Interviewer: A glutamine on the target, toluene monooxygenase, has its backbone hydrogen-bonded to both CDR-L1 and CDR-L3 of our starting antibody Fv.

The target sequence is: MTAAAEPQLVPLNAIFAEDFVQILVPVMSNNTVAELGEAIAHHVEGRRVPKRDLPKVVFHDGKRLDPSITVAEAGIGPLDHIRVEYSDDSREI

The starting design is: VH: EVQLVQSGAEVKKPGSSVKVSCKASGGTDEFYFISWVRQAPGQGLEWMGVILPIFGITNYAQKFQGRVTITADESTSTAYMELSSLRSEDTAVYYCARGPMTVLAIHYWGQGTLVTVSS VL: NFMLTQPHSVSESPGKTVTISCTRSSGSFGRNLAQWYQQRPGSAPTTVIYENSIRPSGVPDRFSGSIDSSSNSASLTISGLKTEDEADYYCQSNDNSKLYLVFGGGTKLTVL

Computed backbone of the complex, before any changes:
Amino acid sequence: MTAAAEPQLVPLNAIFAEDFVQILVPVMSNNTVAELGEAIAHHVEGRRVPKRDLPKVVFHDGKRLDPSITVAEAGIGPLDHIRVEYSDDSREI
Amino acid sequence: EVQLVQSGAEVKKPGSSVKVSCKASGGTDEFYFISWVRQAPGQGLEWMGVILPIFGITNYAQKFQGRVTITADESTSTAYMELSSLRSEDTAVYYCARGPMTVLAIHYWGQGTLVTVSS
Amino acid sequence: NFMLTQPHSVSESPGKTVTISCTRSSGSFGRNLAQWYQQRPGSAPTTVIYENSIRPSGVPDRFSGSIDSSSNSASLTISGLKTEDEADYYCQSNDNSKLYLVFGGGTKLTVL
Repeated sequence: MTAAAEPQLVPLNAIFAEDFVQILVPVMSNNTVAELGEAIAHHVEGRRVPKRDLPKVVFHDGKRLDPSITVAEAGIGPLDHIRVEYSDDSREI
Repeated sequence: EVQLVQSGAEVKKPGSSVKVSCKASGGTDEFYFISWVRQAPGQGLEWMGVILPIFGITNYAQKFQGRVTITADESTSTAYMELSSLRSEDTAVYYCARGPMTVLAIHYWGQGTLVTVSS
Repeated sequence: NFMLTQPHSVSESPGKTVTISCTRSSGSFGRNLAQWYQQRPGSAPTTVIYENSIRPSGVPDRFSGSIDSSSNSASLTISGLKTEDEADYYCQSNDNSKLYLVFGGGTKLTVL
């Protein structure tokens, strides 16, 4: 859709860093991928995973996402699986 | 802290429907689930289904698919469970249950509603 | 779907420790957390452990929960048993990606 659409809540299935637990996290379709990564991390940091002040990297369908695009622009839909890592845990390509 | 208060006991005939309500008070969290769980006399807890109210997304146990409908009205903080085509084996206490949606762990239970199906 | 298996009953004396097991048939407790509910006769269930090991406010610290990944099991441990602990105990787990919950068959705890 090329016209602006209303922002929508999108529930996502996420895994963060070394945490094994899948969590269900709501985000807005107009949030950036960077904001998505932080939202997911905040559910787990300081609980099952020690908090680290590092940027987060977001993966969807095995692909590392550009942090500046939106959830909608990335083609992320309801109940999609998202993996988030600390930036120093991801491989360079 | 959330309190869940359910509607009162009902006596129903086979083939009819029942609709049980579950009203929440004290909650401020928008991102929660409501699950319905029943318990037949002398039996264990049996999951019926779940709703994520803000999304309107539901899922039902296979056993109840086609007979159960779970809805929520956020303006009144009330969830509903409707079970149709009632049979004698549907006689049970019906519980609503609520928790944060992140891991689907129940934090709060309603007091239960006895539904008796008798001819 | 998966199943959760609990012993039908356990018993132990006041002041002692009891452990109630819960074994998951497929998938892993590592990916989906375990909950424990207490149900006294004639009452609604109440949550005594959620997210494997967390106690809600008001639950005594003699209640604890744990996971054993090698046997794919969860355990509820109650130390310093009191007669008021006599109840049915249910484990529960889920599959968050498919939005469904599963309960174990329940364990009747008798304190003699």

What surrounds that glutamine?

Designer: It is target Q22, in a loop leading into a strand. I'll label the binder's heavy and light chain residues HC and LC, numbering sequentially along each chain. LC R31 and LC N96 make those hydrogen bonds, LC L33 rests against target V21, and LC E51 forms salt bridges with target R47 and R48. HC T102 pairs its backbone with that of target L24, while HC F31, I54, F55 and M101 cover a nonpolar patch of target L9, V10, P11, L24 and P26. All structures and binding effects here are computed predictions, so experiments could show something different.

Interviewer: Does HC F55I make the association less stable?

Designer: Yes, it is predicted to be less stable. In CDR-H2, the phenylalanine spreads across target L9, V10, P11 and P26, whereas isoleucine reaches only L9 and P11. Both are hydrophobic, but the smaller, branched side chain probably covers too little of the patch. The starting design remains our baseline, the best so far and the one each trial builds on.

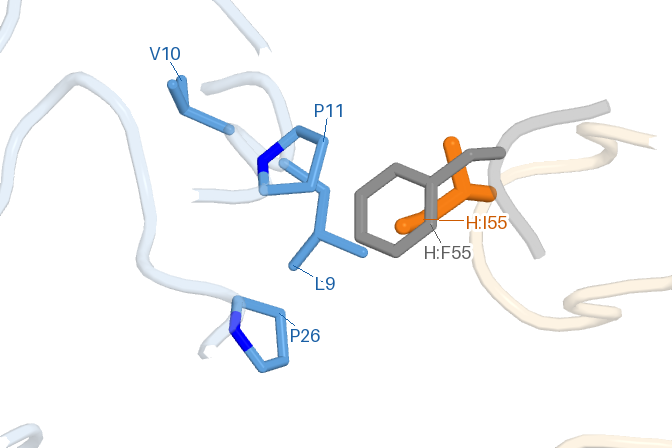
HC F55I is shown with the old side chain in gray, the new one in orange, and target L9, V10, P11 and P26 in blue. The close-ups each come from a single predicted structure, whose polar contacts are dashed; a bond that most other predictions lack is treated as absent in the text.

Interviewer: Frankly, is LC S97V bad news for binding?

Designer: Yes, predicted binding suffers. This CDR-L3 serine only grazes target N13, Q22 and H81. The valine variant cannot be placed reliably, so its contacts are unknown, though a purely nonpolar side chain may sit poorly among those polar neighbors.

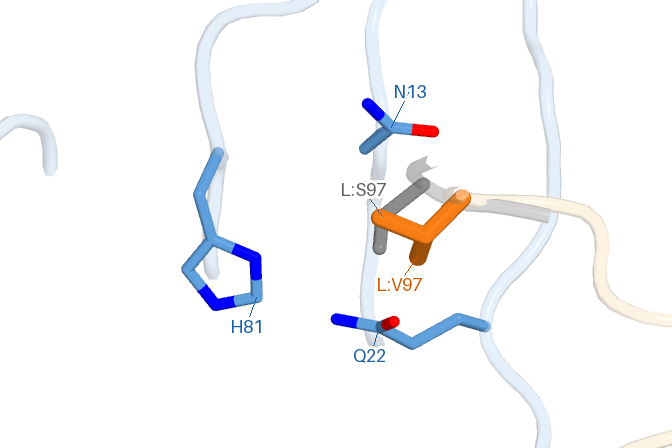
LC S97V is shown beside target N13, Q22 and H81.

Interviewer: Any binding penalty from LC L33V?

Designer: Yes, a predicted penalty. The CDR-L1 leucine leans on target V21, but valine holds no lasting contact, and the binder sits differently on the target. Valine may simply be too short to span the gap.

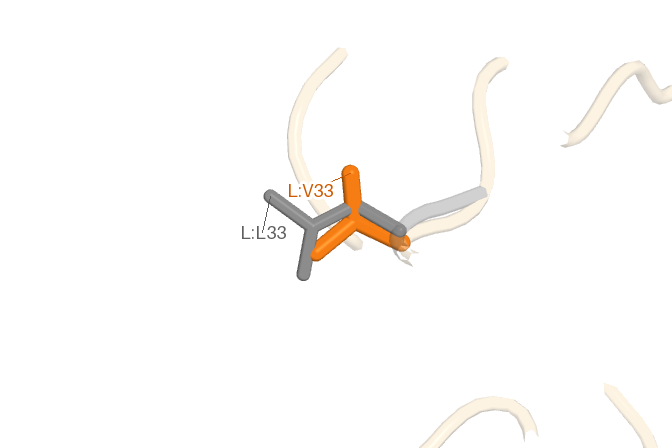
LC L33V is shown with the old binder laid onto the new pose and no target residue near enough to draw.

Interviewer: Would LC L33M strengthen the binder's grip?

Designer: No, it weakens the modelled grip. Methionine has the length to replace leucine against target V21, but the variant's placement is uncertain. That hints that leucine's branched shape matters as well as its reach.

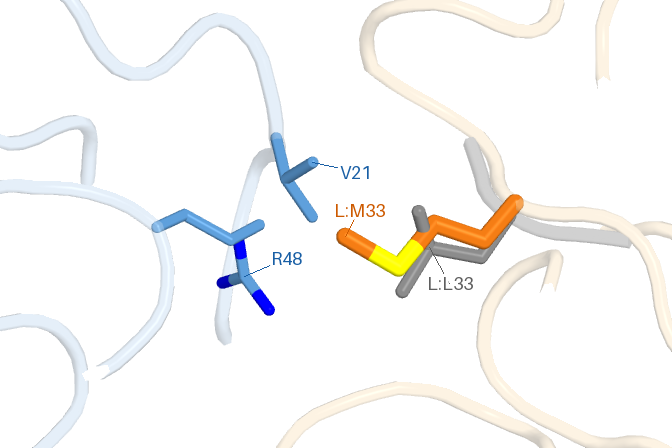
LC L33M is overlaid on the baseline pose, near target V21 and R48.

Interviewer: Does LC E51D leave binding unchanged?

Designer: No, predicted binding drops sharply. The CDR-L2 glutamate pairs with the positive charges of target R47 and R48, and with aspartate no dependable arrangement emerges. Aspartate keeps the negative charge but is one carbon shorter, so I infer that the charge must extend far enough to meet the arginines.

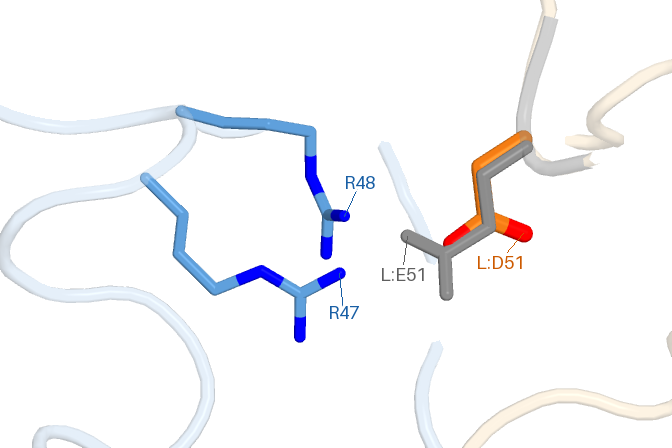
LC E51D is overlaid on the baseline pose, with target R47 and R48.

Interviewer: Does HC A105Y destabilize the complex?

Designer: No, computed stability is about the same. Neither alanine nor tyrosine at this CDR-H3 position touches the target consistently, so the ring seems to be tolerated without adding anything. The baseline keeps alanine.

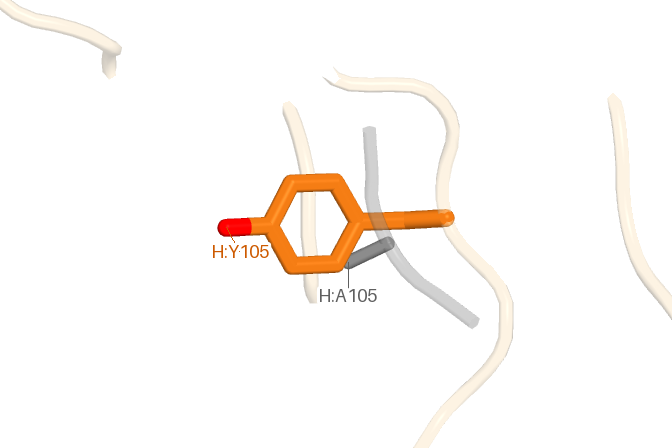
HC A105Y is shown with no target residue close enough to draw.

Interviewer: Is LC N96Y bad news for binding?

Designer: Yes, predicted binding suffers badly. The asparagine side chain hydrogen-bonds to the backbone of target Q22, and the tyrosine variant has no trustworthy pose. A bond to the backbone demands a particular distance and angle, which a long, rigid aromatic side chain probably cannot reproduce here.

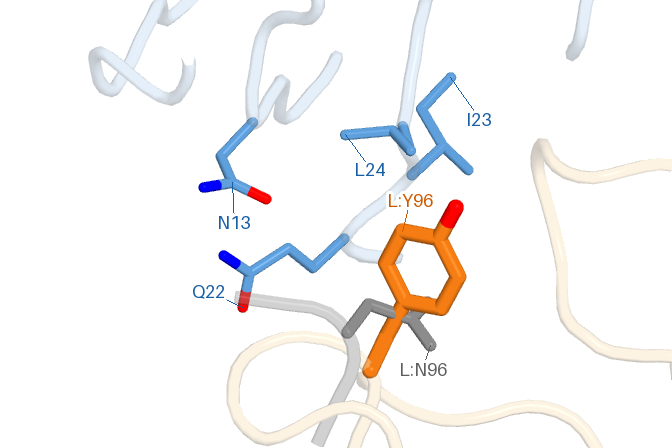
LC N96Y is shown with target N13, Q22, I23 and L24.

Interviewer: Does LC S97T carry a binding penalty?

Designer: None is predicted, and no bonus either. Threonine sits more fully against target N13, Q22 and H81 than serine does, yet the closer contact brings no gain. Threonine resembles valine in shape but retains a hydroxyl, which suggests that valine's trouble is the loss of that polar group. Serine stays.

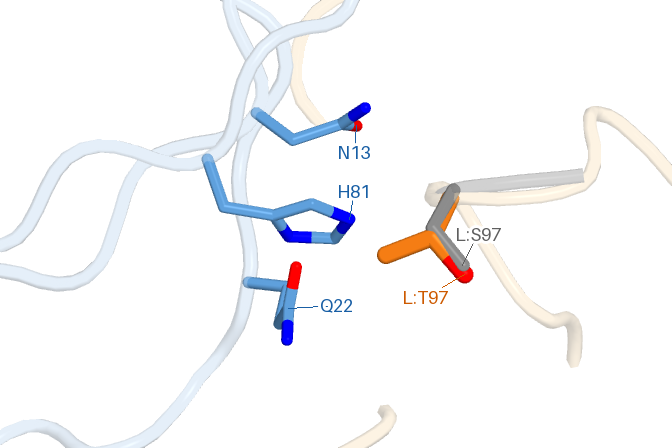
LC S97T appears next to target N13, Q22 and H81.

Interviewer: Would HC F55M tighten the hold on the target?

Designer: No, the predicted hold is weaker. Like isoleucine, methionine keeps target L9 and P11 but gives up V10 and P26. A flexible chain apparently cannot stand in for the broad face of the ring.

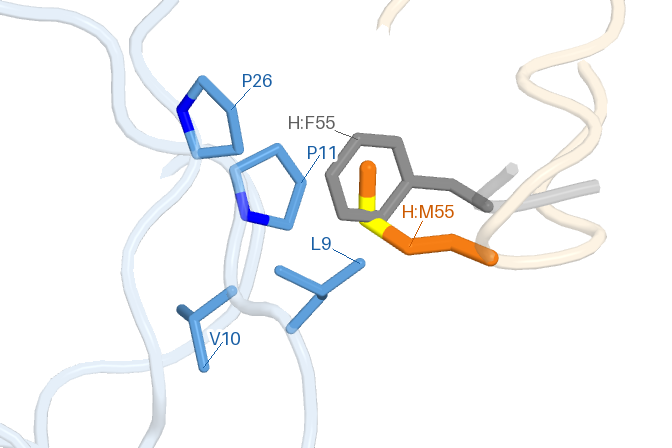
HC F55M is shown against target L9, V10, P11 and P26.

Interviewer: Is binding the same after HC F31L?

Designer: No, computed binding goes down. This CDR-H1 phenylalanine lies against both target L9 and P26, while leucine retains only P26. The ring's extra span is probably what lets it bridge them.

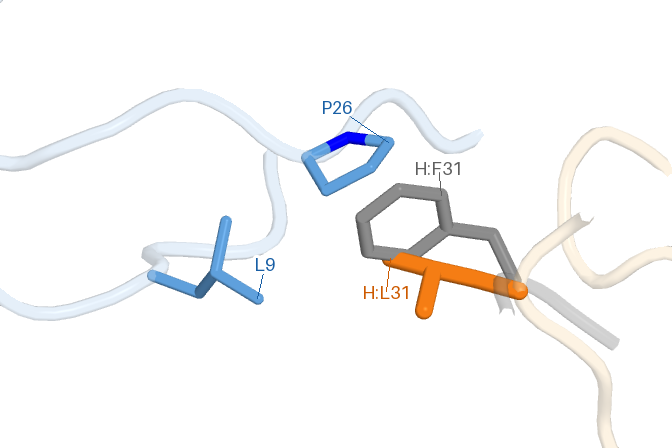
HC F31L is shown with target L9 and P26.

Interviewer: Does LC L33N make the association less stable?

Designer: Yes, modelled stability falls. Leucine's contact is with target V21, and where the asparagine variant sits is unclear. Asparagine is close to leucine in size, but its polar amide is likely a poor partner for valine. Shorter, unbranched and polar replacements all trail leucine.

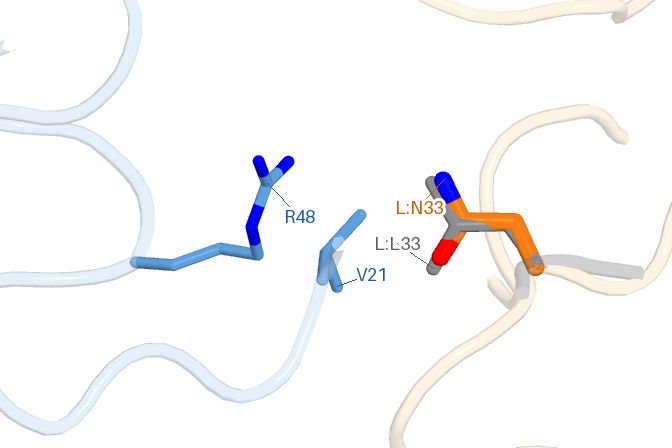
LC L33N is laid onto the baseline pose, beside target V21 and R48.

Interviewer: Plainly put, is LC R31I bad news?

Designer: No, good news: predicted binding rises, and LC R31I joins the baseline. Arginine and isoleucine make the same backbone-to-backbone hydrogen bond with target Q22, so the contacts don't explain the gain. Isoleucine might better suit the nonpolar surroundings of target F20 and V21, but that is conjecture.

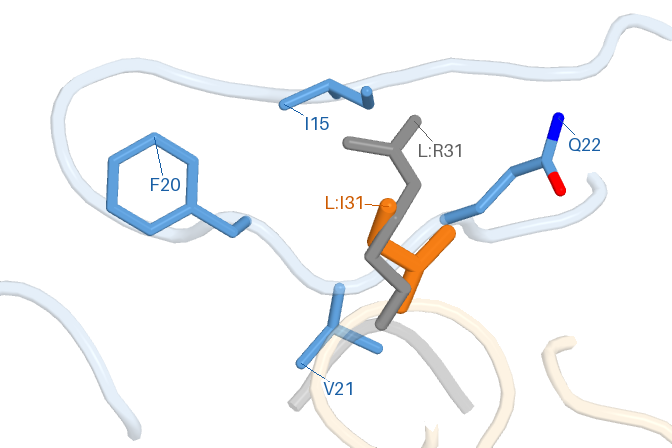
LC R31I is shown near target I15, F20, V21 and Q22.

Interviewer: Any cost to binding from HC F31S?

Designer: Yes, a predicted cost against the new baseline. Serine loses target L9 and only brushes P26, and HC T102 also loses a contact it has with target I23 in this baseline. Together with the leucine result, this suggests that HC position 31 needs a large nonpolar surface.

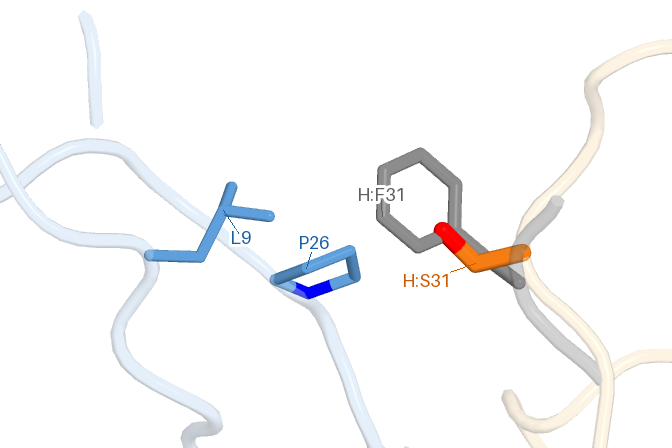
HC F31S appears beside target L9 and P26.

Interviewer: With LC I31 in place, would LC N96Y strengthen the grip?

Designer: No, the predicted grip is again far weaker. The mutation removes the amide that bonds to the backbone of target Q22, and the complex cannot be modelled with confidence. The change in CDR-L1 does not appear to make that asparagine any more dispensable.

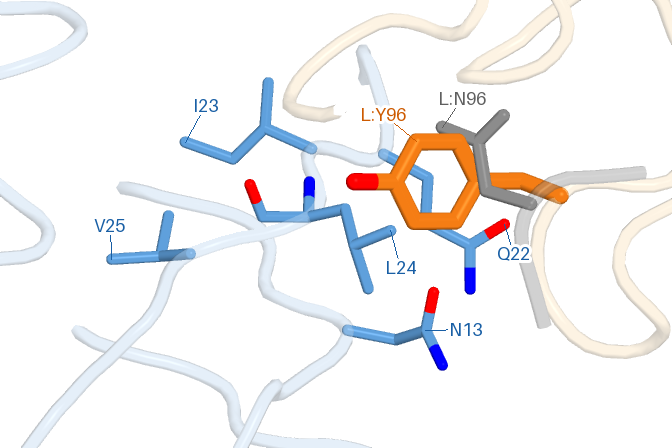
LC N96Y is overlaid on the baseline pose, with target N13, Q22, I23, L24 and V25.

Interviewer: Does HC F55Y leave binding where it is?

Designer: No, it is expected to go down. Tyrosine preserves the contacts with target L9, V10 and P11 but misses P26, perhaps because accommodating its hydroxyl shifts the ring. Isoleucine, methionine and tyrosine all lose P26, so that contact may be part of phenylalanine's advantage.

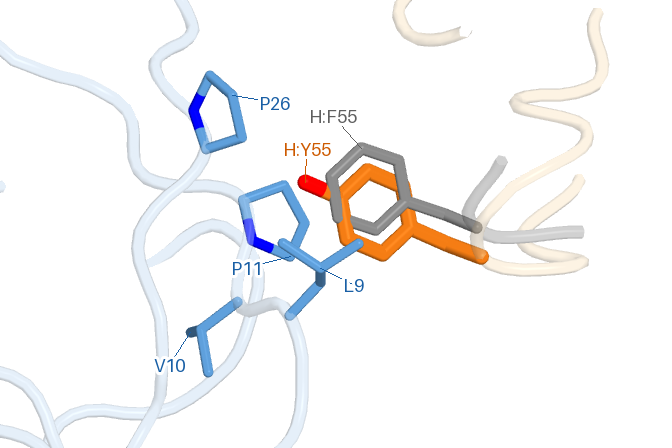
HC F55Y is shown with target L9, V10, P11 and P26.

Interviewer: Is the association less stable with HC T102E?

Designer: No, it is predicted to become more stable, and the mutation is carried forward alongside LC R31I. Glutamate keeps threonine's contact with target I23 and its backbone pairing with L24, and adds a hydrogen bond to H43 in a target helix. The longer side chain plausibly helps by bringing an acceptor within reach of the histidine. Elsewhere, LC L99 now settles against target L79, which may also contribute.

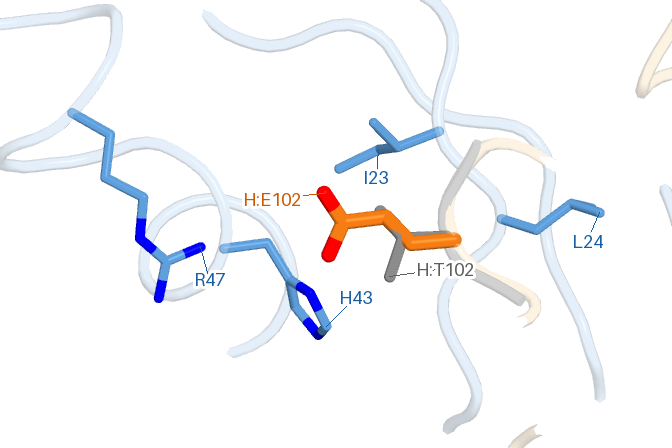
HC T102E is shown among target I23, L24, H43 and R47.

Interviewer: And is LC G30R bad news for binding?

Designer: No, the news is good: computed binding rises, so it enters the baseline. Glycine only skims target F20 and V21, whereas arginine lies against F20. Its long carbon chain and flat, charged tip both suit an aromatic ring, which may account for the gain. Nearby, LC N32 picks up a hydrogen bond to target Q22, and LC N96 now presses against that glutamine too.

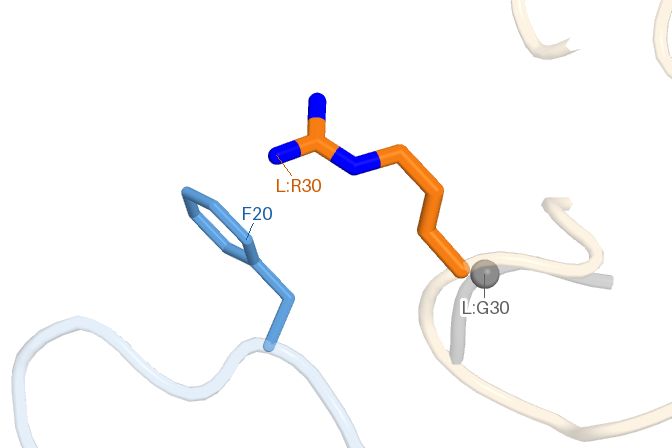
LC G30R is shown beside target F20.

Interviewer: Which design comes out best overall?

Designer: The one carrying LC G30R/R31I and HC T102E. It is predicted to bind far better than the starting design, and its interface is modelled with confidence.

Its sequence is: VH: EVQLVQSGAEVKKPGSSVKVSCKASGGTDEFYFISWVRQAPGQGLEWMGVILPIFGITNYAQKFQGRVTITADESTSTAYMELSSLRSEDTAVYYCARGPMEVLAIHYWGQGTLVTVSS VL: NFMLTQPHSVSESPGKTVTISCTRSSGSFRINLAQWYQQRPGSAPTTVIYENSIRPSGVPDRFSGSIDSSSNSASLTISGLKTEDEADYYCQSNDNSKLYLVFGGGTKLTVL

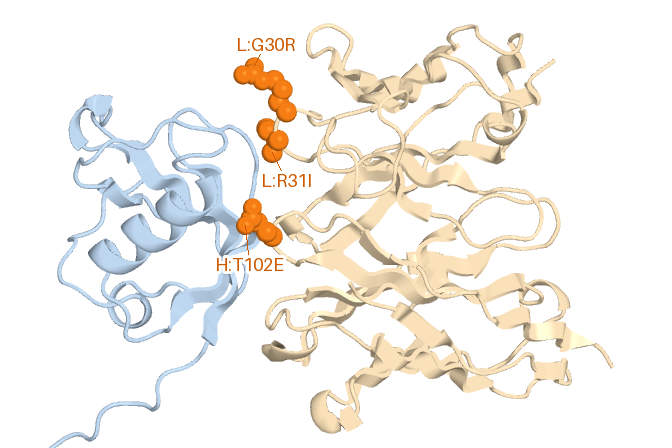
The whole final complex is shown with the target in pale blue, the binder in pale orange, and the side chains of LC G30R/R31I and HC T102E as orange spheres.

Interviewer: So what does this target want from a binder?

Designer: The predictions favor broad hydrophobic cover over the target's strands around L9, P11 and P26. That means phenylalanines at HC 31 and 55, with HC I54, I57 and M101 also touching the patch in the final model. At HC 102 they favor glutamate, which reaches target H43 while its backbone pairs with L24.

Along the target loop from F20 to Q22, they favor arginine at LC 30 against F20, leucine at LC 33 against V21, and isoleucine at LC 31 and asparagine at LC 96, both bonded to the Q22 backbone. LC 97 does best with a small hydroxyl-bearing residue, and its serine ends up hydrogen-bonded to target Q22 and H81. LC 51 appears to need the full length of glutamate, whose final salt bridge is with target R48.

They argue against shrinking either phenylalanine, adding a hydroxyl to HC F55, replacing LC L33 with valine, methionine or asparagine, and putting valine at LC 97. The largest predicted losses come from shortening LC E51 and from swapping LC N96 for tyrosine, so those polar contacts are the ones to protect first.